# Tuning a minibinder against a peptidase C39-like domain

The target is a peptidase C39-like domain-containing protein.

Target sequence: MSFNYSTALWPHSDDAFFRDLDISPKLQYGPHCVAACLSMLTGEPQRSYIDVVNTQDPLAWSDELKKHGKKLAYCPADVRRLEFYMPELVDYDDLFLLCYYTPTDPHRILEDPDEHGWVCGSHVVILHRDRIYDPAKGEAVKADIHRCTTKHTKRVFRIVPANHERGI

Starting binder: QRERIPIDTPDFATPEEAKEYVRFVILMDQIERSPEDASEEMIAEFARLYEKLKPIIVKFNDQFLQ

Co-folded model of the target and the binder:
């Protein structure tokens, strides 16, 4: 028997938790992708999260999800392009938050802030089954054609039931 | 004042588009908070503004993804 757990994003035998979840796409209106994703997952208005939830603190995102029976569970992804993970992620047939660095050029990921204070930008999308719900577009599209496939992974979270033994 | 949110709204070509954007954001929030209380008139106006403004909002959103 041979194991290669260094590449598995979910090295556990769980079945899908949220295969049948119904998600309505939402359009963000400013730099508030986390708020829009939380809104799509909880049903609460986007404005309930804008400037309220710390977008740099996934514990805060998970705390909001816990009020709605969900939470985040960290997946052990490194910084490689999302296209390398996407077949595995789609195969789980479940629900994930995908955080990625927006520059295509990896040198941009470590650059100093620009004249407006921006560092390397990042974006978050929902992967449900084989579709990505991207709040920047207000649409759901097939995961394998979404622009995030060529972008570098920042964080991958599986969304699990709040009473699941793993997660934050 | 707020620290480093330098771009909160799109650059609109006309003052009328800027007013429509504000109305769109207000309508979105009102409908999201109480969808059962949204009148047919509110929903129709929101749908009209959504179709008109979506290309502008998507372009604005894209600046954060470059």
């Amino acid at each position: 028997m041979s194991f290669n757990y260094s590449t598995a994003l979910w090295p556990h035998s769980d079945d899908a938790f949220f295969r049948d979840l119904d998600i309505s796409p939402k359009l963000q209106y400013g730099p508030h992708c986390v708020a829009a994703c939380l809104s799509m997952l909880t049903g609460e208005p986007q404005r309930s999260y804008i400037d309220v939830v710390n977008t740099q603190d996934p514990l805060a995102w998970s705390d909001e999800l816990k009020k709605h029976g969900k939470k985040l569970a960290y997946c052990p992804a490194d910084v490689r392009r999302l296209e390398f993970y996407m077949p595995e992620l789609v195969d789980y047939d479940d629900l994930f938050l995908l955080c990625y660095y927006t520059p295509t050029d990896p040198h941009r990921i470590l650059e100093d802030p620009d004249e407006h204070g921006w560092v390397c930008g990042s974006h978050v999308v929902i992967l449900h089954r084989d579709r990505i719900y991207d709040p920047a577009k207000g649409e759901a599209v097939k995961a394998d054609i979404h622009r995030c496939t060529t972008k570098h992974t920042k964080r991958v979270f599986r969304i699990v039931p709040a009473n699941h033994e793993r997660g934050i | 004042q707020r620290e480093r949110i330098p771009i909160d709204t799109p650059d609109f070509a006309t003052p009328e588009e800027a007013k429509e954007y504000v109305r769109f954001v207000i309508l979105m929030d009102q409908i999201e908070r109480s969808p059962e209380d949204a009148s047919e008139e509110m929903i129709a106006e929101f749908a009209r503004l959504y179709e008109k403004l979506k290309p502008i909002i998507v372009k604005f959103n894209d600046q954060f993804l470059q």

Every structure and binding outcome here is a computed prediction, not a measurement.

## 1. Q63K

What does the binder mutation Q63K do to affinity? Predicted affinity increases, and this variant becomes the running best. Position 63, on helix 2, gains a positive charge, but neither glutamine nor lysine keeps hold of the target, so the contacts do not explain the gain.

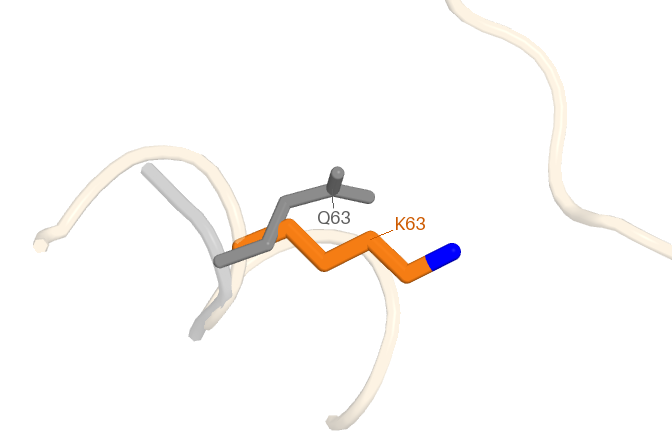
Q63K, with the old side chain gray and the new one orange; target residues, blue in close-ups, are too distant to appear here. Only one of the repeated predictions is pictured each time, with dashes for its possible hydrogen bonds; some don't hold up in repeat predictions, and the text doesn't count them.

## 2. D8N, Y21F, V58Q, D62E

How do D8N, Y21F, V58Q and D62E look for binding? Poor: predicted binding deteriorates sharply, and the binder cannot be placed reliably.

In the running best, loop residue D8 is free of the target, Y21 rests on target Y29, V58 lies against target K137, and D62 forms salt bridges with target K137 and R147. A polar residue at 58 or a longer acid at 62 might disturb that basic patch, but no mutation is isolated.

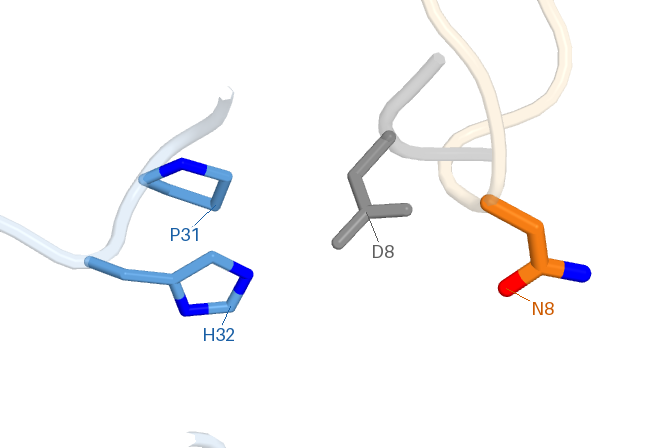
D8N overlaid on the earlier pose, with target P31 and H32.

## 3. D29Q, I57F

Would you keep the variant with D29Q and I57F or drop it? Drop it; modelled binding suffers badly, with no dependable pose. D29 on helix 1 lies against target R47, and I57 on helix 2 against target L27 and Y29. Removing a charge beside arginine could hurt, as could forcing a ring into space that fits isoleucine.

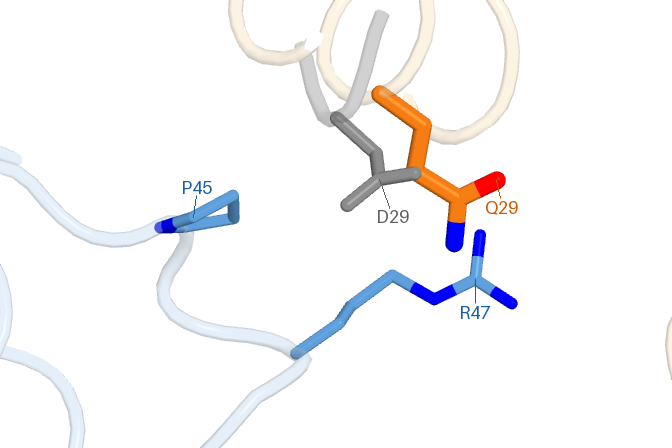
D29Q overlaid on the earlier pose, with target P45 and R47.

## 4. R2L

Is the R2L variant predicted to bind more strongly? No, it is predicted to bind more weakly. Neither side chain at this position in the binder's N-terminal loop makes a lasting target contact. The pose shifts, but the contacts offer no reason why.

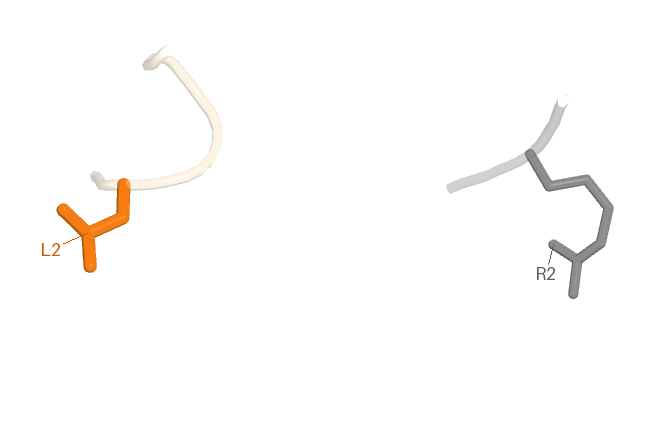
R2L, with the old binder overlaid on the new pose and no target residue nearby.

## 5. V25L, F64I

What is your call on V25L with F64I: keep, cut or indifferent? Cut; computed binding worsens greatly, and the pose becomes uncertain. Binder V25 sits against target Y29, while F64 covers target G30 and P31. Both replacements remain hydrophobic, which suggests that shape matters at one or both sites.

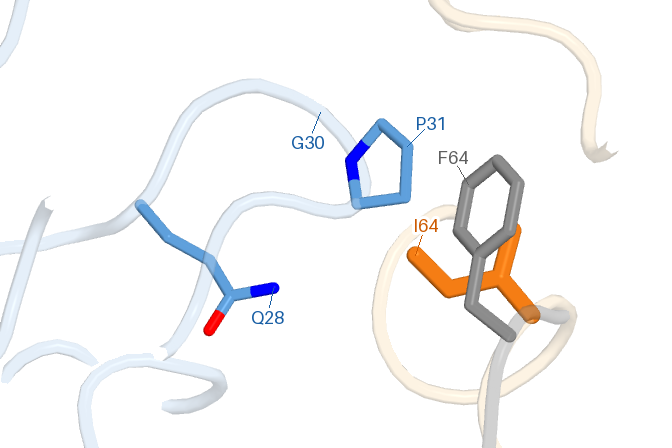
F64I with target Q28, G30 and P31.

## 6. Y21F, M28Y, D37G, L65E

How do Y21F, M28Y, D37G and L65E affect affinity? Predicted affinity increases greatly, and all four mutations enter the running best.

Near the end of helix 2, L65 simply rests on target T102 and H123. E65 instead forms a salt bridge with target R147, a hydrogen bond to target Y100 and a backbone hydrogen bond to target K151, while still touching H123. An acid plausibly suits this polar, positively charged patch.

On helix 1, Y28 keeps methionine's contact with target Y29 and adds a hydrogen bond to the backbone of target L27. F21 meets target Y29 as tyrosine does, and loop position 37 stays out of contact. Elsewhere, the backbone of binder F64 bonds to target T102, while I57 loses target Y29, and F60 and N61 lose their links to target G30. Positions 28 and 65 are likely contributors, though neither is tested alone.

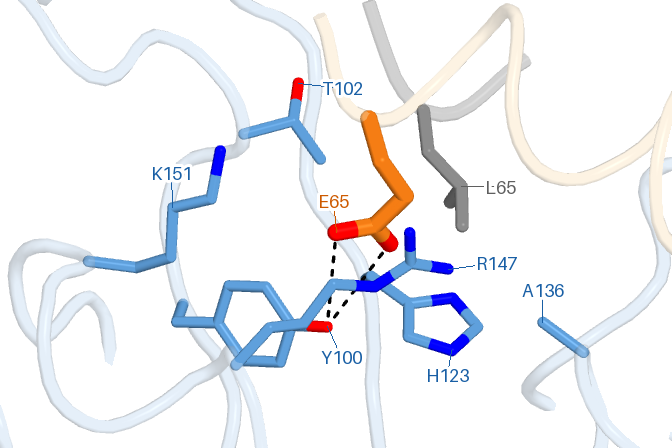
L65E with target Y100, T102, H123, A136, R147 and K151.

## 7. I26T

How does I26T look for binding? Unremarkable, with predicted binding about unchanged, so the running best stands. This helix 1 position has no stable target contact with either residue, which may be why it tolerates a smaller, more polar one.

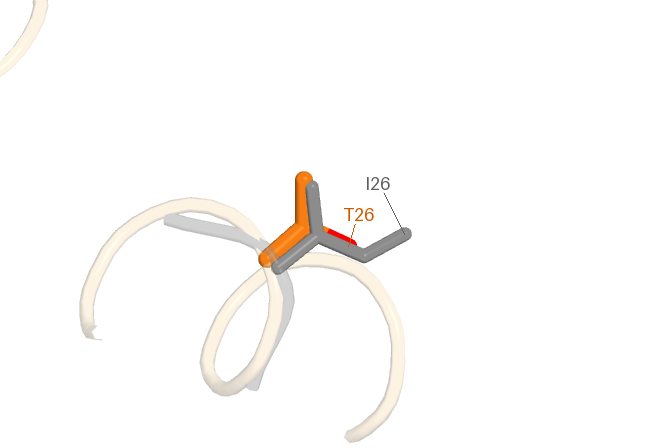
I26T, with no target residue close enough to draw.

## 8. Y28F, E65I

Would you keep or drop Y28F with E65I? Drop it; predicted binding suffers severely, and no reliable complex emerges. Phenylalanine lacks the hydroxyl that can bond to the backbone of target L27. Isoleucine cannot reproduce glutamate's polar links to target Y100 and R147. Yet earlier designs hold a pose with M28 and L65, so side-chain shape may matter too.

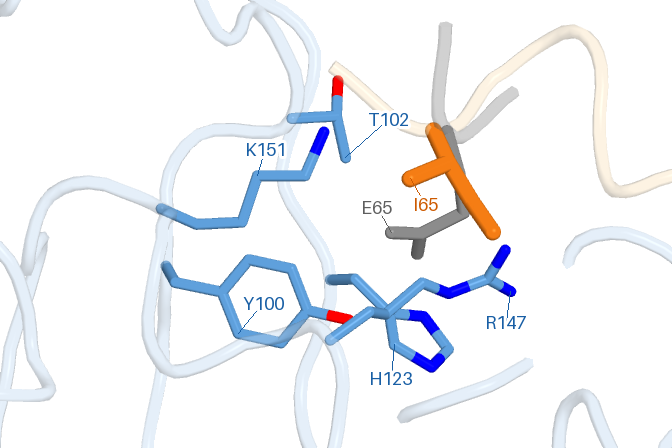
E65I overlaid on the earlier pose, with target Y100, T102, H123, R147 and K151.

## 9. D8N, Y28M, S34D, E65L

Is the variant with D8N, Y28M, S34D and E65L predicted to bind more strongly? No, its modelled binding is weaker. M28 still touches target Y29 but loses the bond to target L27. L65 returns to target T102 and H123, giving up Y100, R147 and K151. Binder loop positions 8 and 34 stay out of contact. This supports Y28 and E65 as a pair, although the loop mutations and contact changes along helix 2 cloud the comparison.

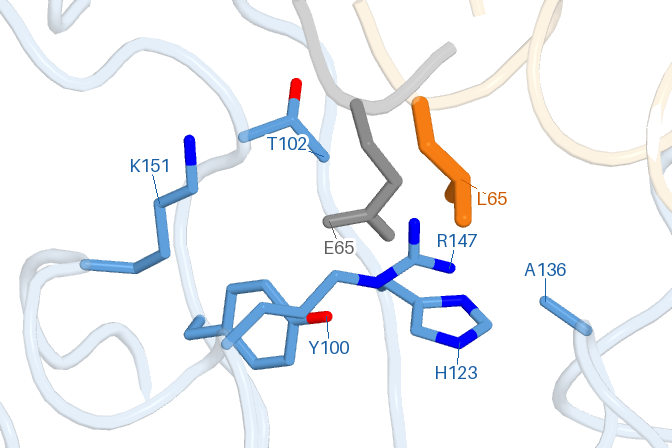
E65L with target Y100, T102, H123, A136, R147 and K151.

## 10. V25L

Keep, cut or indifferent for V25L alone? Cut; predicted binding worsens greatly. Leucine still meets target Y29, but contacts rearrange along helix 2, where F64 and E65 lose backbone hydrogen bonds to target T102 and K151, respectively, and E65 gains a bond to target H123. The bulkier side chain may alter how the binder seats around Y29.

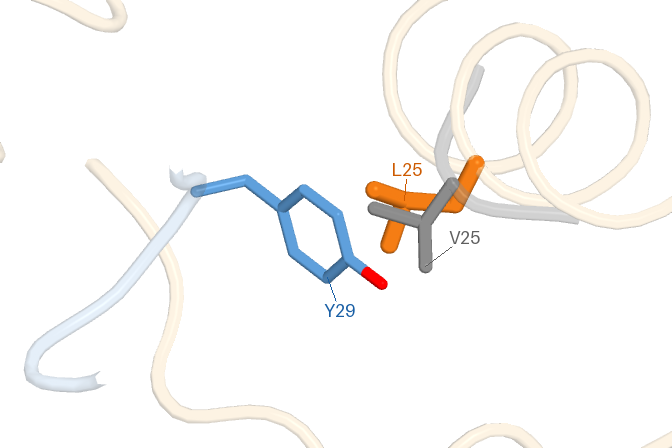
V25L with target Y29.

## 11. D8Y

What is the effect of D8Y on affinity? Computed affinity decreases steeply. D8 has no steady partner on the target, and tyrosine only grazes target Q56. The pose shifts, binder N61 leaves target Q28, and E65 loses target H123 and K151. A large ring in this loop may pull the main interface out of alignment.

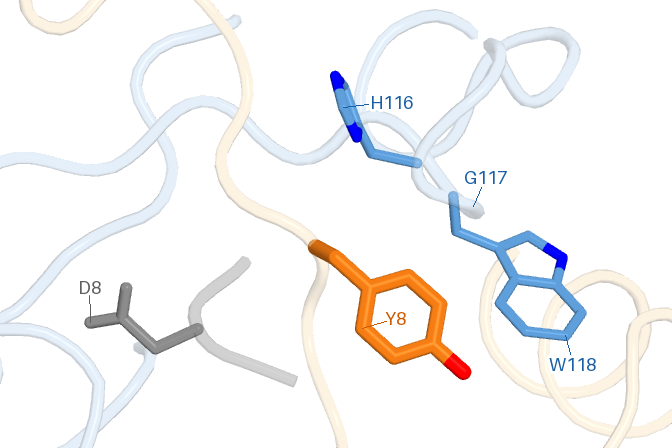
D8Y, with the old binder overlaid on the new pose and target H116, G117 and W118.

## 12. N61I

How does N61I look for binding? Poor; modelled binding deteriorates drastically, leaving no trustworthy pose. N61 on helix 2 nestles against target Q28 and A136 and hydrogen-bonds to the backbone of A136. Isoleucine's side chain cannot make that bond and probably fits this polar spot badly.

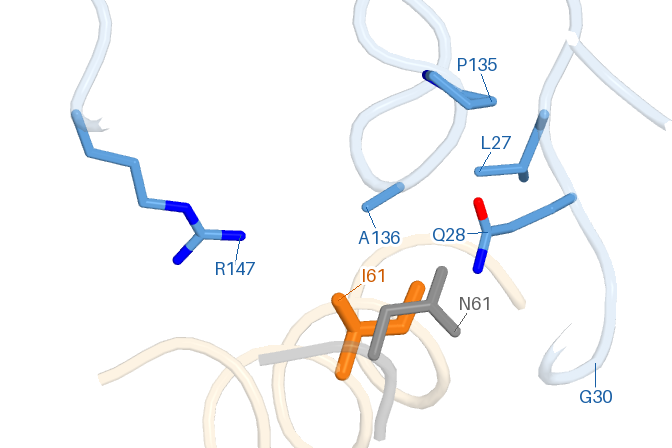
N61I overlaid on the earlier pose, with target L27, Q28, G30, P135, A136 and R147.

## 13. P6K

Would you keep the P6K variant or drop it? Either way; predicted binding hardly shifts, and the running best retains proline. Neither residue engages the target from this loop position. Binder E65 loses its backbone bond to target K151, suggesting that this bond is dispensable.

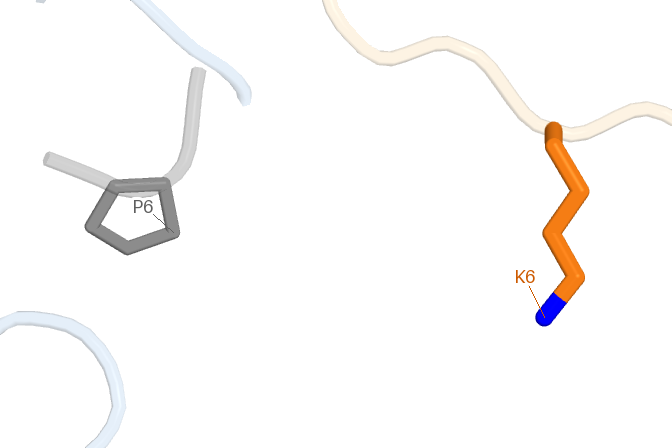
P6K, with the old binder overlaid on the new pose and no target residue nearby.

## 14. I5L, V25E, D62K, F64M

Are I5L, V25E, D62K and F64M predicted to strengthen binding? No, binding is expected to be far weaker, and the binder finds no convincing placement.

V25E puts a charge where valine meets target Y29, and D62K puts a positive charge where aspartate pairs with target K137 and R147. Both look unfavorable, but the blame cannot be separated from I5L, at a noncontacting loop position, or F64M, where the backbone bonds to target T102.

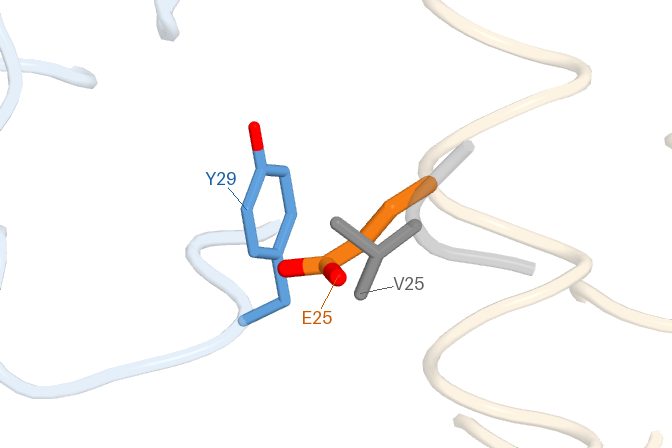
V25E overlaid on the earlier pose, with target Y29.

## 15. E32K

What is your call on E32K: keep, cut or indifferent? Cut; computed binding worsens sharply, with no settled pose. E32 on helix 1 forms a salt bridge with target K26, leans on target P45 and hydrogen-bonds to the backbone of target Q46. Reversing its charge likely turns attraction to K26 into repulsion.

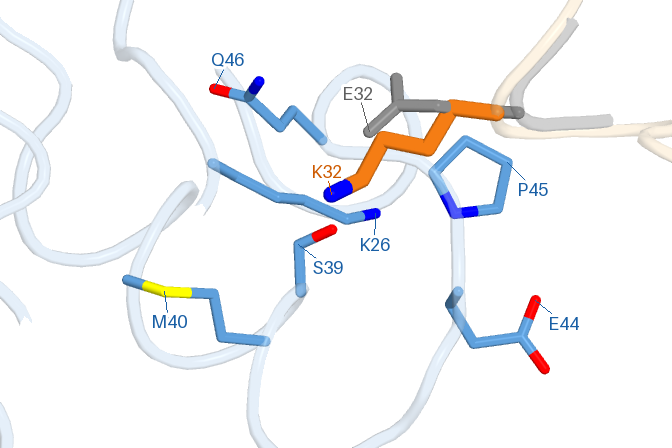
E32K overlaid on the earlier pose, with target K26, S39, M40, E44, P45 and Q46.

## 16. R4K, D8N

What do R4K and D8N do to affinity? Predicted affinity increases, and both join the running best.

Neither loop position holds the target before or after, but the pose shifts. The backbone of binder I5 now bonds to target R47, K54 bonds to the backbone of target K137, and I57 regains target Y29. In exchange, K54 leaves target L27, and F64 and E65 lose their respective bonds to target T102 and Y100. The benefit seems indirect and cannot be assigned to either mutation.

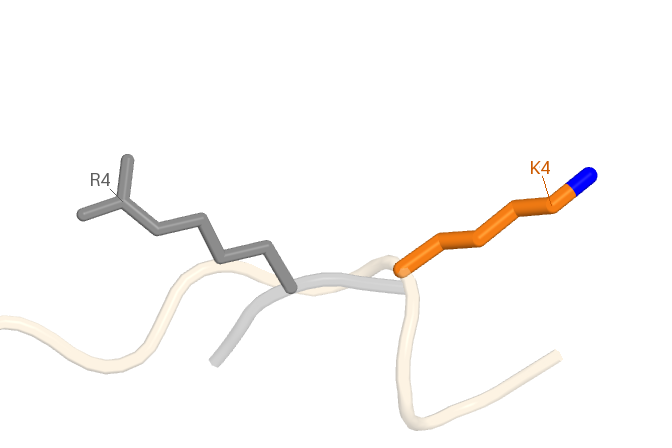
R4K, with no target residue close enough to draw.

## 17. Y50L

How does Y50L look for binding? Poor; predicted binding deteriorates greatly. Y50 on helix 2 presses against target L27, which leucine scarcely reaches. Binder Y28 also stops packing against L27, and I5 lets go of target R47, although E65 gains contacts. The ring's reach probably helps seat this side of the interface.

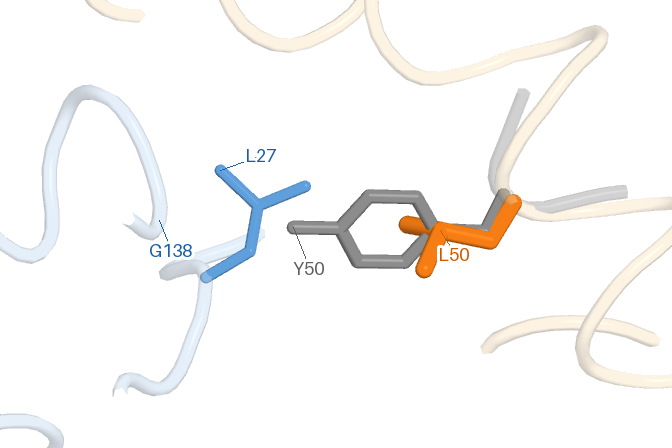
Y50L with target L27 and G138.

## 18. R2L

Is R2L predicted to strengthen binding in the current running best? No, modelled binding is far weaker, and the pose is no longer reliable. Binder R2 only brushes target R47, too little to explain the loss. Since R2L also hurts in variant 4, it may change how the N-terminal loop lies.

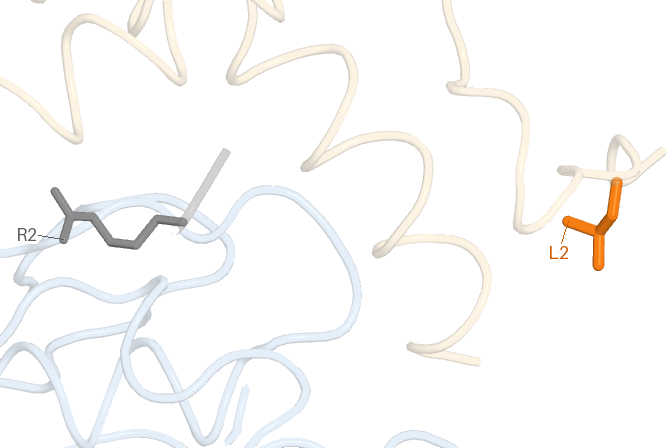
R2L overlaid on the earlier pose, with no target residue nearby.

## What the target wants

The overall best is variant 16, which carries R4K, D8N, Y21F, M28Y, D37G, Q63K and L65E. It is predicted to bind far better than the start, with a confidently modelled interface.

Final binder: QREKIPINTPDFATPEEAKEFVRFVILYDQIERSPEGASEEMIAEFARLYEKLKPIIVKFNDKFEQ

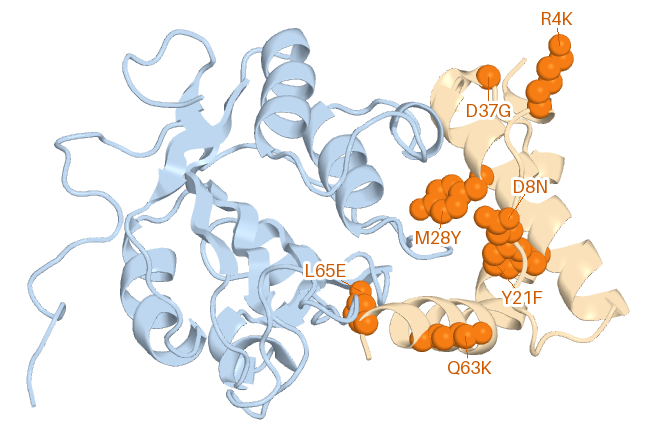
The final complex, with the target pale blue, the binder pale orange and side chains that differ from the start as orange spheres.

The predictions favor a closely fitted hydrophobic surface around target L27 and Y29, built from binder F21, V25, Y28, Y50, I57 and F60, with F64 covering target G30 and P31. They prefer small valine at 25 and aromatic tyrosine at 50, each over leucine.

Around that surface, they favor side chains that hydrogen-bond to the target's backbone, as binder Y28 and N61 do, and acids facing its basic residues: E32 at target K26, D62 at target K137 and R147, and E65 at target R147. Single mutations support E32 and N61, whereas the case for Y28, D62 and E65 rests on combined changes.

The predictions argue against extra bulk at 25, a shorter side chain at 50, a hydrophobic residue at 61 and reversal of the interface acids. They also disfavor leucine at 2 and tyrosine at 8, so the binder's N-terminal loop needs care even where it hardly meets the target.